# A nanobody against a Streptomyces DUF2690 protein

A glutamate, set between two prolines in a short stretch of loop, marks the site studied here on a DUF2690 domain-containing protein from Streptomyces. The site also takes in a second loop and the strand that follows it.

Target sequence: MGVVTAVAGALATVGADQLPKLFEDPPPGCPGAGCDGRSPKDSGCAYDATTWEPKEGNPVRIHLRYSKSCGAVWGRIVNGEPGDMVTLRVSGGAARSASIDYRHDKYTTMATVGPTFRVRLCAVPTTIPRRTVTWVKYCFEATEHVPWE

Starting nanobody: QVQLVESGGGLVQAGGSLRLSCAASGRTIRNYIMGWFRQAPGKEREIVGAINPEGDSTYYADSVRGRVTISRDYAQNTVYLQMNSLKPEDTAVYYCAAKRPSPDSGWLTRGNVDYWGQGTQVTVSS

The two are predicted to dock like this:
């Protein structure tokens, strides 16, 4: 390996020319455009993810997840049933969706975002009517300014 | 303040059809979750179905599934319940229901309805 890359905590660069760049632990996953369409868990982007959910008491809930380090968002649906779906659309960007196939939750793959963004997240019930809980499709929009947790 | 007025109820023979209308006044209901409930004698008021503000998602109770359709007309500020293949057990007072706009809500229950109509009687003879 030629003398390549360095920083604090792992390896340092040398000389007046930098030592081979110490590879700091790389950011989890795939920052930026390389995250597009990838699993947030498999890419490690869930590590620093924050969540936005308007608290409305919906029986089937959706979360907007945001990793600043990866520059990506994704949707998660919880407390649902097989066939319930979460959809995400970034204004001027990608759309993602996922349907619950097992148990009660599912998340989408990632859509990349810049430092400013607007996204629309929707919960979509399965097309088969059910007796136990009365709910219909609902959506919310969010920007980088929502009160992330 | 929203006022809801149902119409279209009446007597119909089993197997027949009726279309109920719910006209809203006071303000537009375009952003409301709208629904229909019914109450038969001696029973609790139960949901028949609901429609979201955008009109692209509906829910129907199992007891009426496949036989009813909810739709809305935004220009007339009106919600409809088309009922087909009516059965004697569909006999009830039918109520229009509205839940105030909350862009993050897809949930309608007897307990979270903000506005009720007066009800219209539907009687299905055997």
């Amino acid at each position: 390996m030629g003398v390549v890359t360095a920083v604090a905590g792992a390896l340092a660069t040398v000389g007046a020319d930098q030592l081979p760049k110490l590879f700091e632990d790389p950011p989890p996953g795939c920052p930026g455009a390389g995250c597009d369409g990838r699993s947030p868990k498999d890419s490690g982007c869930a590590y620093d993810a924050t969540t936005w959910e308007p608290k409305e008491g919906n029986p089937v809930r959706i979360h907007l997840r945001y990793s600043k380090s990866c520059g990506a968002v994704w949707g998660r649906i919880v407390n649902g049933e097989p066939g319930d779906m979460v959809t995400l659309r970034v204004s001027g960007g990608a759309a993602r969706s996922a349907s619950i196939d097992y148990r009660h939750d599912k998340y989408t793959t990632m859509a990349t975002v810049g430092p400013t963004f607007r996204v629309r997240l929707c919960a979509v019930p399965t097309t088969i009517p059910r007796r136990t809980v009365t709910w219909v499709k609902y959506c919310f929009e969010a920007t980088e300014h929502v009160p992330w947790e | 303040q929203v006022q809801l007025v149902e119409s279209g109820g009446g007597l119909v023979q089993a197997g027949g059809s009726l279309r109920l209308s719910c006209a809203a006044s006071g303000r537009t209901i375009r952003n409301y979750i709208m629904g229909w409930f019914r109450q038969a004698p001696g029973k609790e008021r139960e949901i028949v179905g609901a429609i979201n503000p955008e009109g692209d998602s509906t829910y129907y109770a199992d007891s009426v599934r496949g036989r009813v359709t909810i739709s809305r007309d935004y220009a007339q500020n009106t919600v409809y319940l088309q009922m087909n293949s009516l059965k004697p057990e569909d006999t009830a007072v039918y109520y229009c229901a509205a839940k105030r706009p909350s862009p993050d809500s897809g949930w309608l229950t007897r307990g979270n309805v903000d506005y009720w109509g007066q009800g219209t009687q539907v009687t299905v003879s055997s």

Every structure and every effect on binding described here was computed, not measured. Residues are numbered sequentially along each chain, without an antibody numbering scheme.

At the start, the nanobody's CDR3 lay against the target's Glu56 loop, while CDR2 met target residues Thr134, Val136 and Lys137. Each variant was made from, and compared with, the best design up to that point, called the parent sequence.

## The Glu56 loop and the segment around Val136

K99R/W107Y, a pair of changes in CDR3, was predicted to strengthen binding and became the parent sequence. Binder Lys99 had made no steady contact, whereas arginine formed a salt bridge with target Glu56. Binder Trp107 had packed against target Gly57 and Pro59. Tyrosine kept those contacts, added Asn58 and Trp135, and hydrogen-bonded to the backbone of Glu56 and Gly57. Binder Pro103 also gained a backbone hydrogen bond with target Cys139. Both new side chains appeared to suit the loop, but their contributions could not be separated.

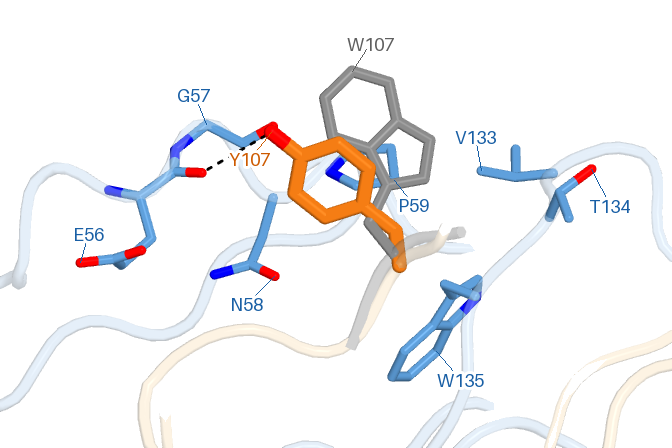
W107Y beside target Glu56 to Pro59 and Trp135, with the old side chain gray, the new one orange and the target's residues blue. Only one of the repeated predictions is pictured each time, with dashes for its possible hydrogen bonds; a bond that most other predictions lack is treated as absent in the text.

S57Y/G106Y, spanning CDR2 and CDR3, was expected to hurt badly. Binder Ser57 had packed against target Val136 and Lys137 and hydrogen-bonded to the Lys137 backbone. Binder Gly106 had used its own backbone to bond with target Asn58 and Val136. With two tyrosines, no reliable arrangement of the complex emerged. Either ring, or both, may have crowded these close contacts.

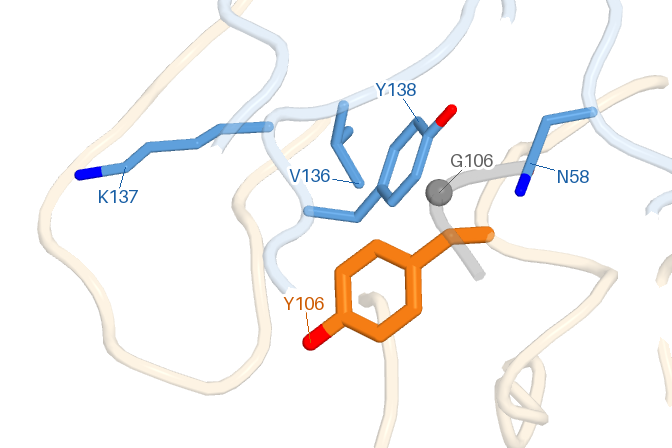
G106Y near target Asn58, Val136, Lys137 and Tyr138.

Y107D in CDR3 was predicted to be very harmful. Of the tyrosine's hydrogen bonds and packing, aspartate retained only the contact with target Pro59, and binder Ser57 also lost its packing against target Val136. A carboxylate normally cannot donate a hydrogen bond as a hydroxyl can, and its charge was probably unwelcome near target Glu56.

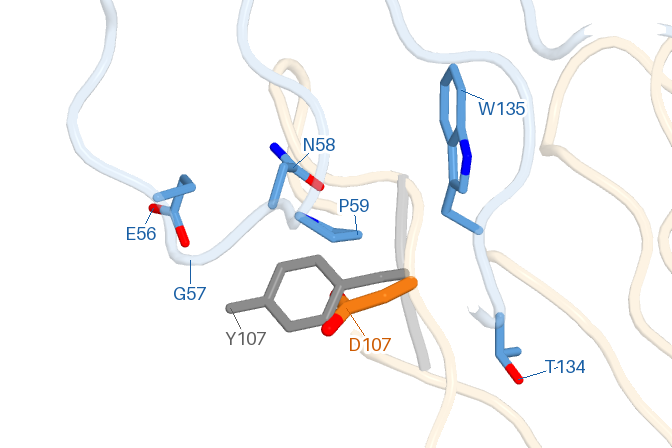
Y107D with target Glu56 to Pro59, Thr134 and Trp135.

## CDR2 and the target's Thr134 to Lys137

Y59R was predicted to weaken binding greatly. The binder's tyrosine had both packed against and hydrogen-bonded to target Thr134, while the arginine variant could not be placed with confidence. A flexible, charged chain was probably a poor substitute for a flat ring here.

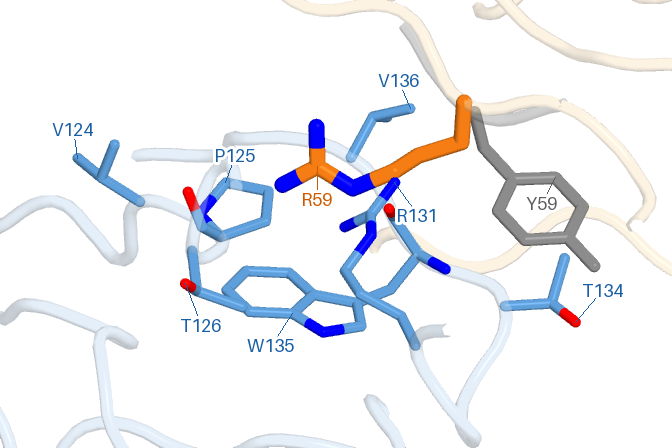
Y59R laid onto the parent's pose, near target Pro125, Arg131 and Thr134 to Val136.

S57T was also expected to do serious harm, and its position on the target became uncertain. Threonine keeps serine's hydroxyl but adds a methyl group close to the backbone. The snug fit against target Val136 and Lys137 apparently left no room for that branch.

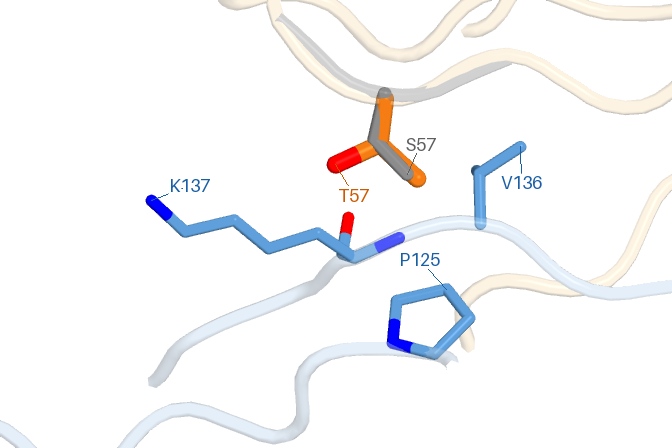
S57T laid onto the parent's pose, beside target Pro125, Val136 and Lys137.

## CDR3 between the loop and the strand

D104E was predicted to hurt. Like the binder's aspartate, glutamate packed against target Pro54, Glu56 and Phe140, bonded to Asn58 through its backbone, and held a negative charge near Glu56. Binder Tyr107, however, lost its hydrogen bond to target Gly57. The longer side chain may have disturbed CDR3 without relieving the repulsion.

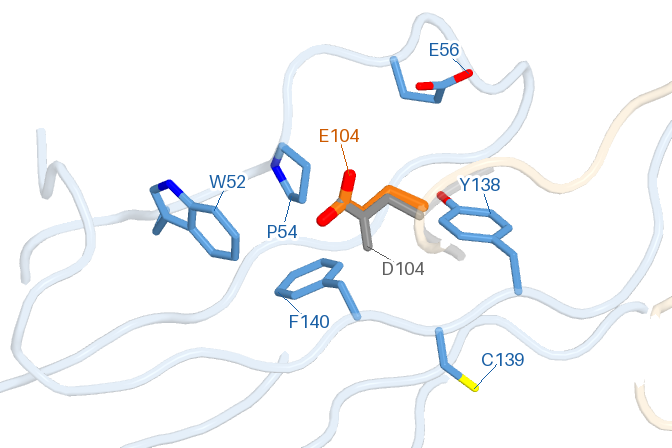
D104E among target Pro54, Glu56 and Tyr138 to Phe140.

For G106W, the prediction was much weaker binding, with no dependable model of the complex. The binder's glycine had brought its backbone within bonding distance of both target Asn58 and Val136. An indole ring probably prevented so close an approach.

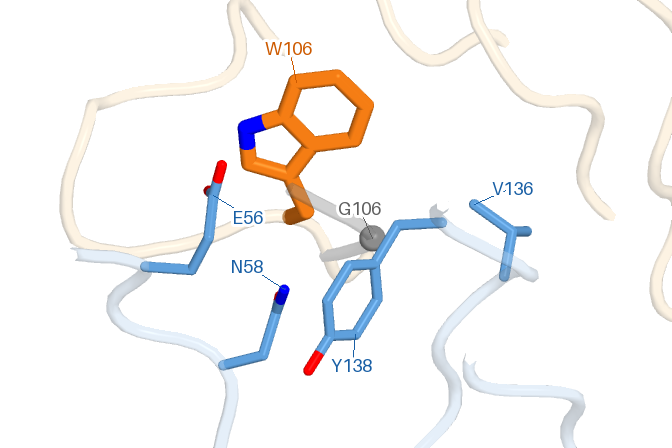
G106W with target Glu56, Asn58, Val136 and Tyr138.

P103Y/G106S was expected to be highly damaging. The nanobody shifted, losing the backbone bonds from its Pro103 to target Cys139 and from its Gly106 to target Asn58 and Val136. The new tyrosine met a different patch, the target's Tyr102 and Asp105 to Tyr107, while the serine only grazed target Leu22, Phe23 and Lys41. Binder Arg99 and Ser102 let go of target Glu56, and binder Asp104 left target Phe140. The new contacts apparently did not compensate, though neither change could be blamed individually.

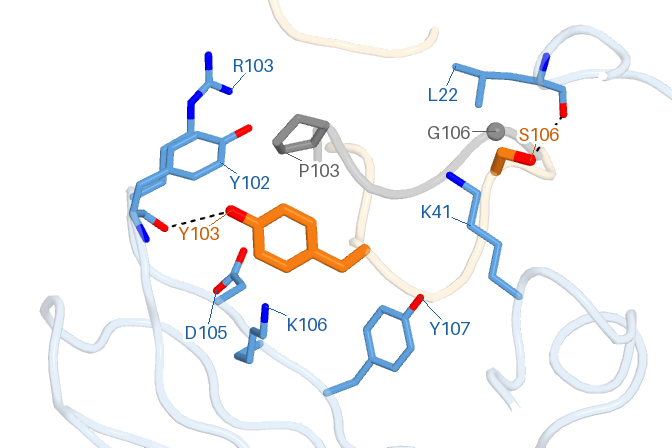
P103Y/G106S with the old binder laid onto the new pose, near target Leu22, Lys41, Tyr102 and Asp105 to Tyr107.

## The CDR2 serine and tyrosine

S57T/Y59S was predicted to weaken binding sharply and gave no trustworthy pose. It removed the ring that had rested on target Thr134 and added a branch beside target Val136 and Lys137. Since S57T alone had already fared very poorly, this variant revealed little about serine at binder position 59.

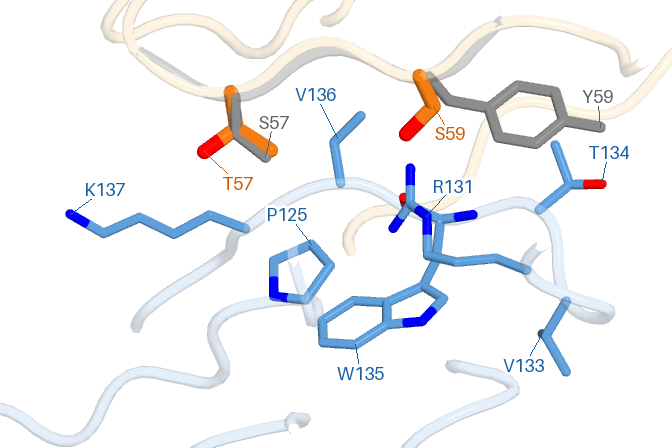
S57T/Y59S laid onto the parent's pose, with target Pro125, Arg131 and Val133 to Lys137.

S57M was expected to hurt severely, again leaving the complex ill defined. Methionine is unbranched, but it is long and lacks the hydroxyl for bonding to the backbone of target Lys137. Together with the threonine result, this suggested a need for a side chain both small and polar.

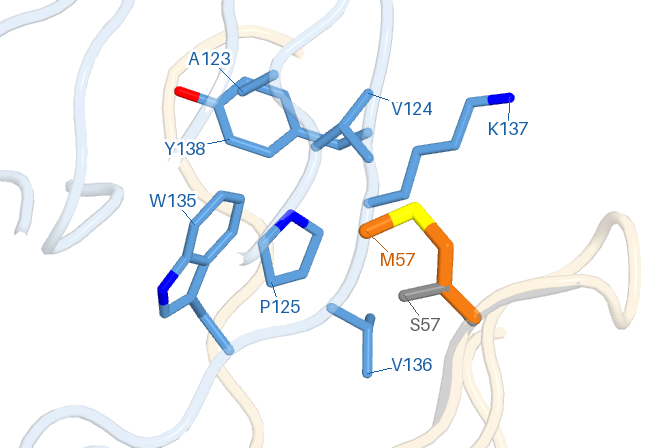
S57M laid onto the parent's pose, between target Ala123 to Pro125 and Trp135 to Tyr138.

## Side chains facing Glu56 and Thr134

D104G in CDR3 was predicted to be helpful and was carried into the parent sequence. Glycine gave up the aspartate's packing against target Pro54, Glu56 and Phe140, but kept the backbone bond to Asn58. It also took over from binder Pro103 as the backbone partner of target Cys139. Removing a negative charge beside Glu56, and letting the main chain approach the strand, probably outweighed the lost packing.

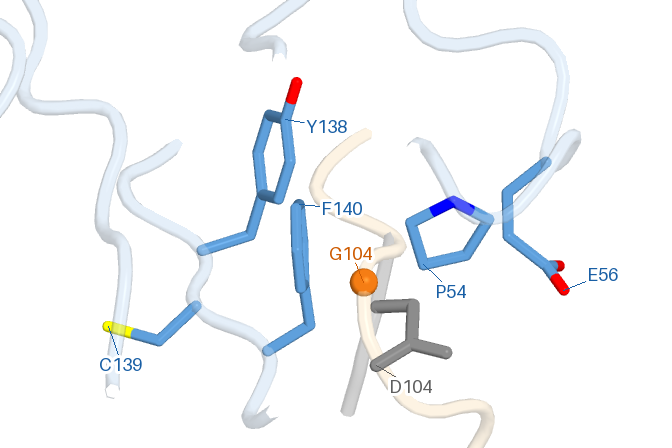
D104G near target Pro54, Glu56, Cys139 and Phe140.

Y107R was expected to weaken binding. Arginine touched only target Pro59, forfeiting the tyrosine's hydrogen bonds and its packing against Gly57, Asn58 and Trp135. Despite its positive charge, it made no salt bridge with target Glu56. Fit to the loop seemed to matter more than an opposite charge.

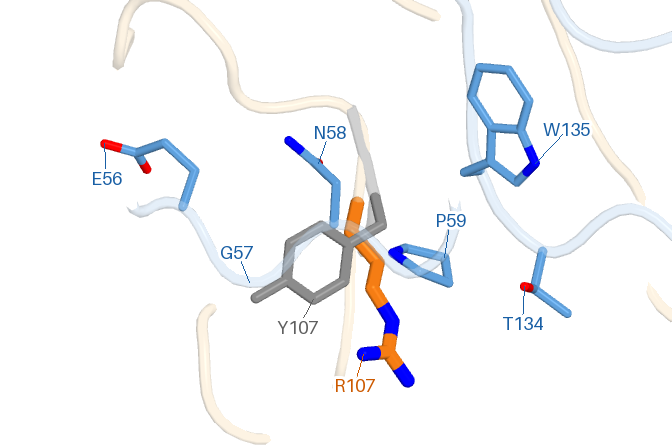
Y107R beside target Glu56 to Pro59 and Trp135.

Y59K in CDR2 was predicted to do great harm. The pose shifted, and lysine exchanged the tyrosine's contacts with target Thr134 for packing against Pro125 and Val136 and a hydrogen bond to the Thr126 backbone. As with arginine, a long cation seemed unable to do the ring's job, perhaps partly because target Arg131 and Lys137 lay nearby.

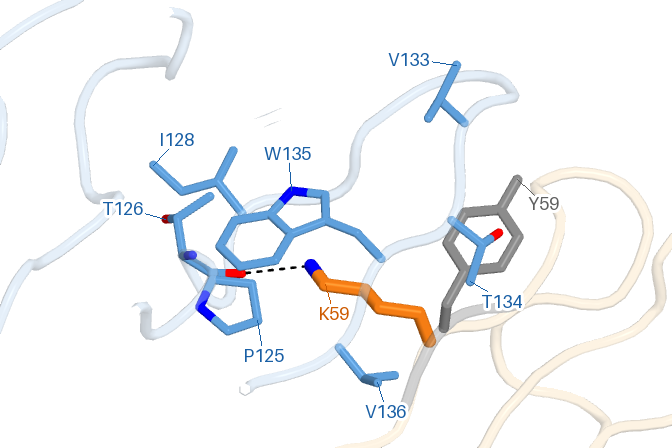
Y59K with target Pro125, Thr126 and Val133 to Val136.

## CDR3 positions 104 to 107

G104Y was expected to hurt. Tyrosine restored packing against target Pro54, Glu56 and Phe140 and kept the backbone bond to Asn58. However, the glycine's bond to target Cys139 disappeared, as did binder Ser105's packing against target Glu56. Since tyrosine is neutral, glycine's advantage probably involved size or backbone freedom as well as charge.

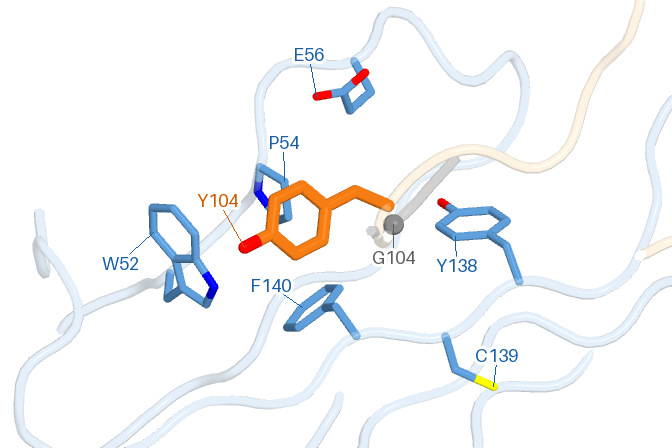
G104Y among target Pro54, Glu56, Cys139 and Phe140.

G106D was predicted to weaken binding drastically, and no convincing complex was obtained. Aspartate is far smaller than tryptophan, yet it too seemed incompatible with the close backbone bonds to target Asn58 and Val136. Its charge may have added to the difficulty.

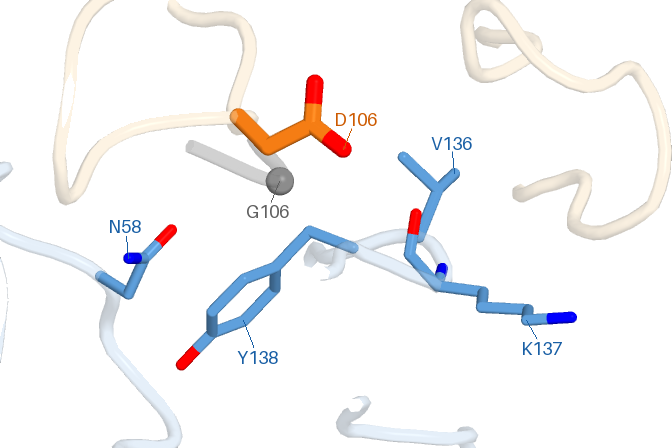
G106D laid onto the parent's pose, near target Asn58 and Val136 to Tyr138.

S105A was expected to help and joined the parent sequence. Serine and alanine both packed against target Glu56, so the contacts did not explain the gain. The hydroxyl had made no hydrogen bond to the target and may simply have been costly to bury.

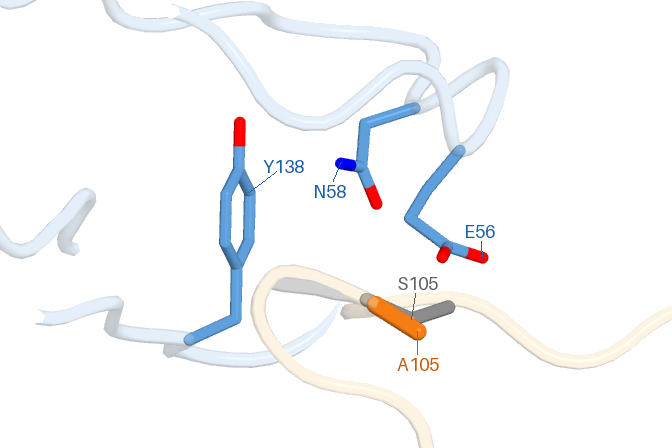
S105A with target Glu56, Asn58 and Tyr138.

Y107N was predicted to be harmless but no real improvement, so tyrosine stayed. Asparagine kept the hydrogen bond to the backbone of target Gly57 and the packing against Pro59 and Trp135. It lost the tyrosine's other contacts, while binder Arg99 gained a bond to the backbone of target Glu56. A neutral hydrogen-bond donor apparently could serve here without an aromatic ring.

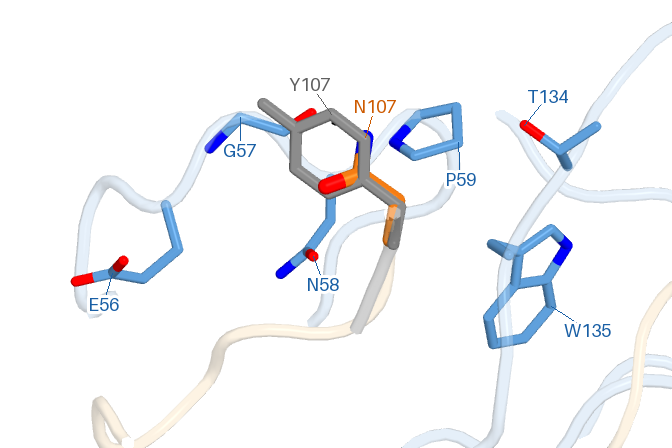
Y107N beside target Glu56 to Pro59, Thr134 and Trp135.

## What the target wants from a binder

The best design carried K99R/D104G/S105A/W107Y. It had a confidently modelled interface and was predicted to bind far better than the starting nanobody.

Final nanobody: QVQLVESGGGLVQAGGSLRLSCAASGRTIRNYIMGWFRQAPGKEREIVGAINPEGDSTYYADSVRGRVTISRDYAQNTVYLQMNSLKPEDTAVYYCAARRPSPGAGYLTRGNVDYWGQGTQVTVSS

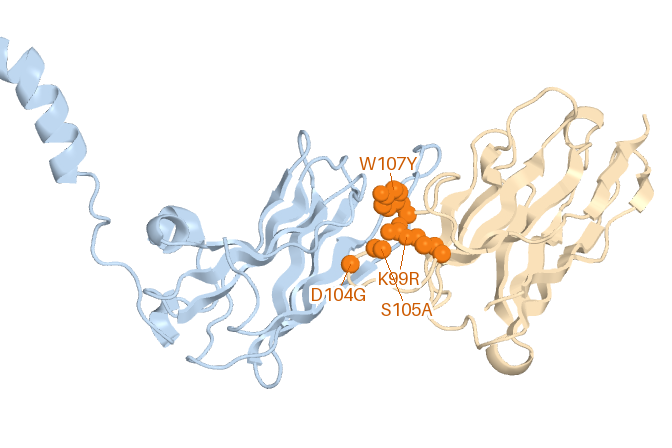
The whole final complex, with the target pale blue, the binder pale orange and the side chains that differ from the start as orange spheres.

Around target Glu56, the predictions favored a salt bridge from binder Arg99, although that change was never tested alone, together with a hydrogen bond from binder Ser102. They favored very small residues at binder positions 104 to 106: two glycines whose backbones bonded to target Asn58, Val136 and Cys139, with alanine between them. Binder position 107 did best with a neutral donor, tyrosine or asparagine, that reached the target's Gly57 backbone and packed against Pro59 and Trp135.

In CDR2, the predictions favored keeping Ser57 against target Val136 and Lys137, and Tyr59 against target Val133 to Trp135. Binder Asn52 and Asp56 also held target Lys137, and framework Asp62 and Arg65 bonded to target Thr132 and Arg131, but none of those four was varied.

The choices to avoid in the binder, by these predictions, were a larger side chain at 57, a long cation at 59, an acidic or bulky residue at 104, any of the tested replacements for Gly106, and a charge of either sign at 107.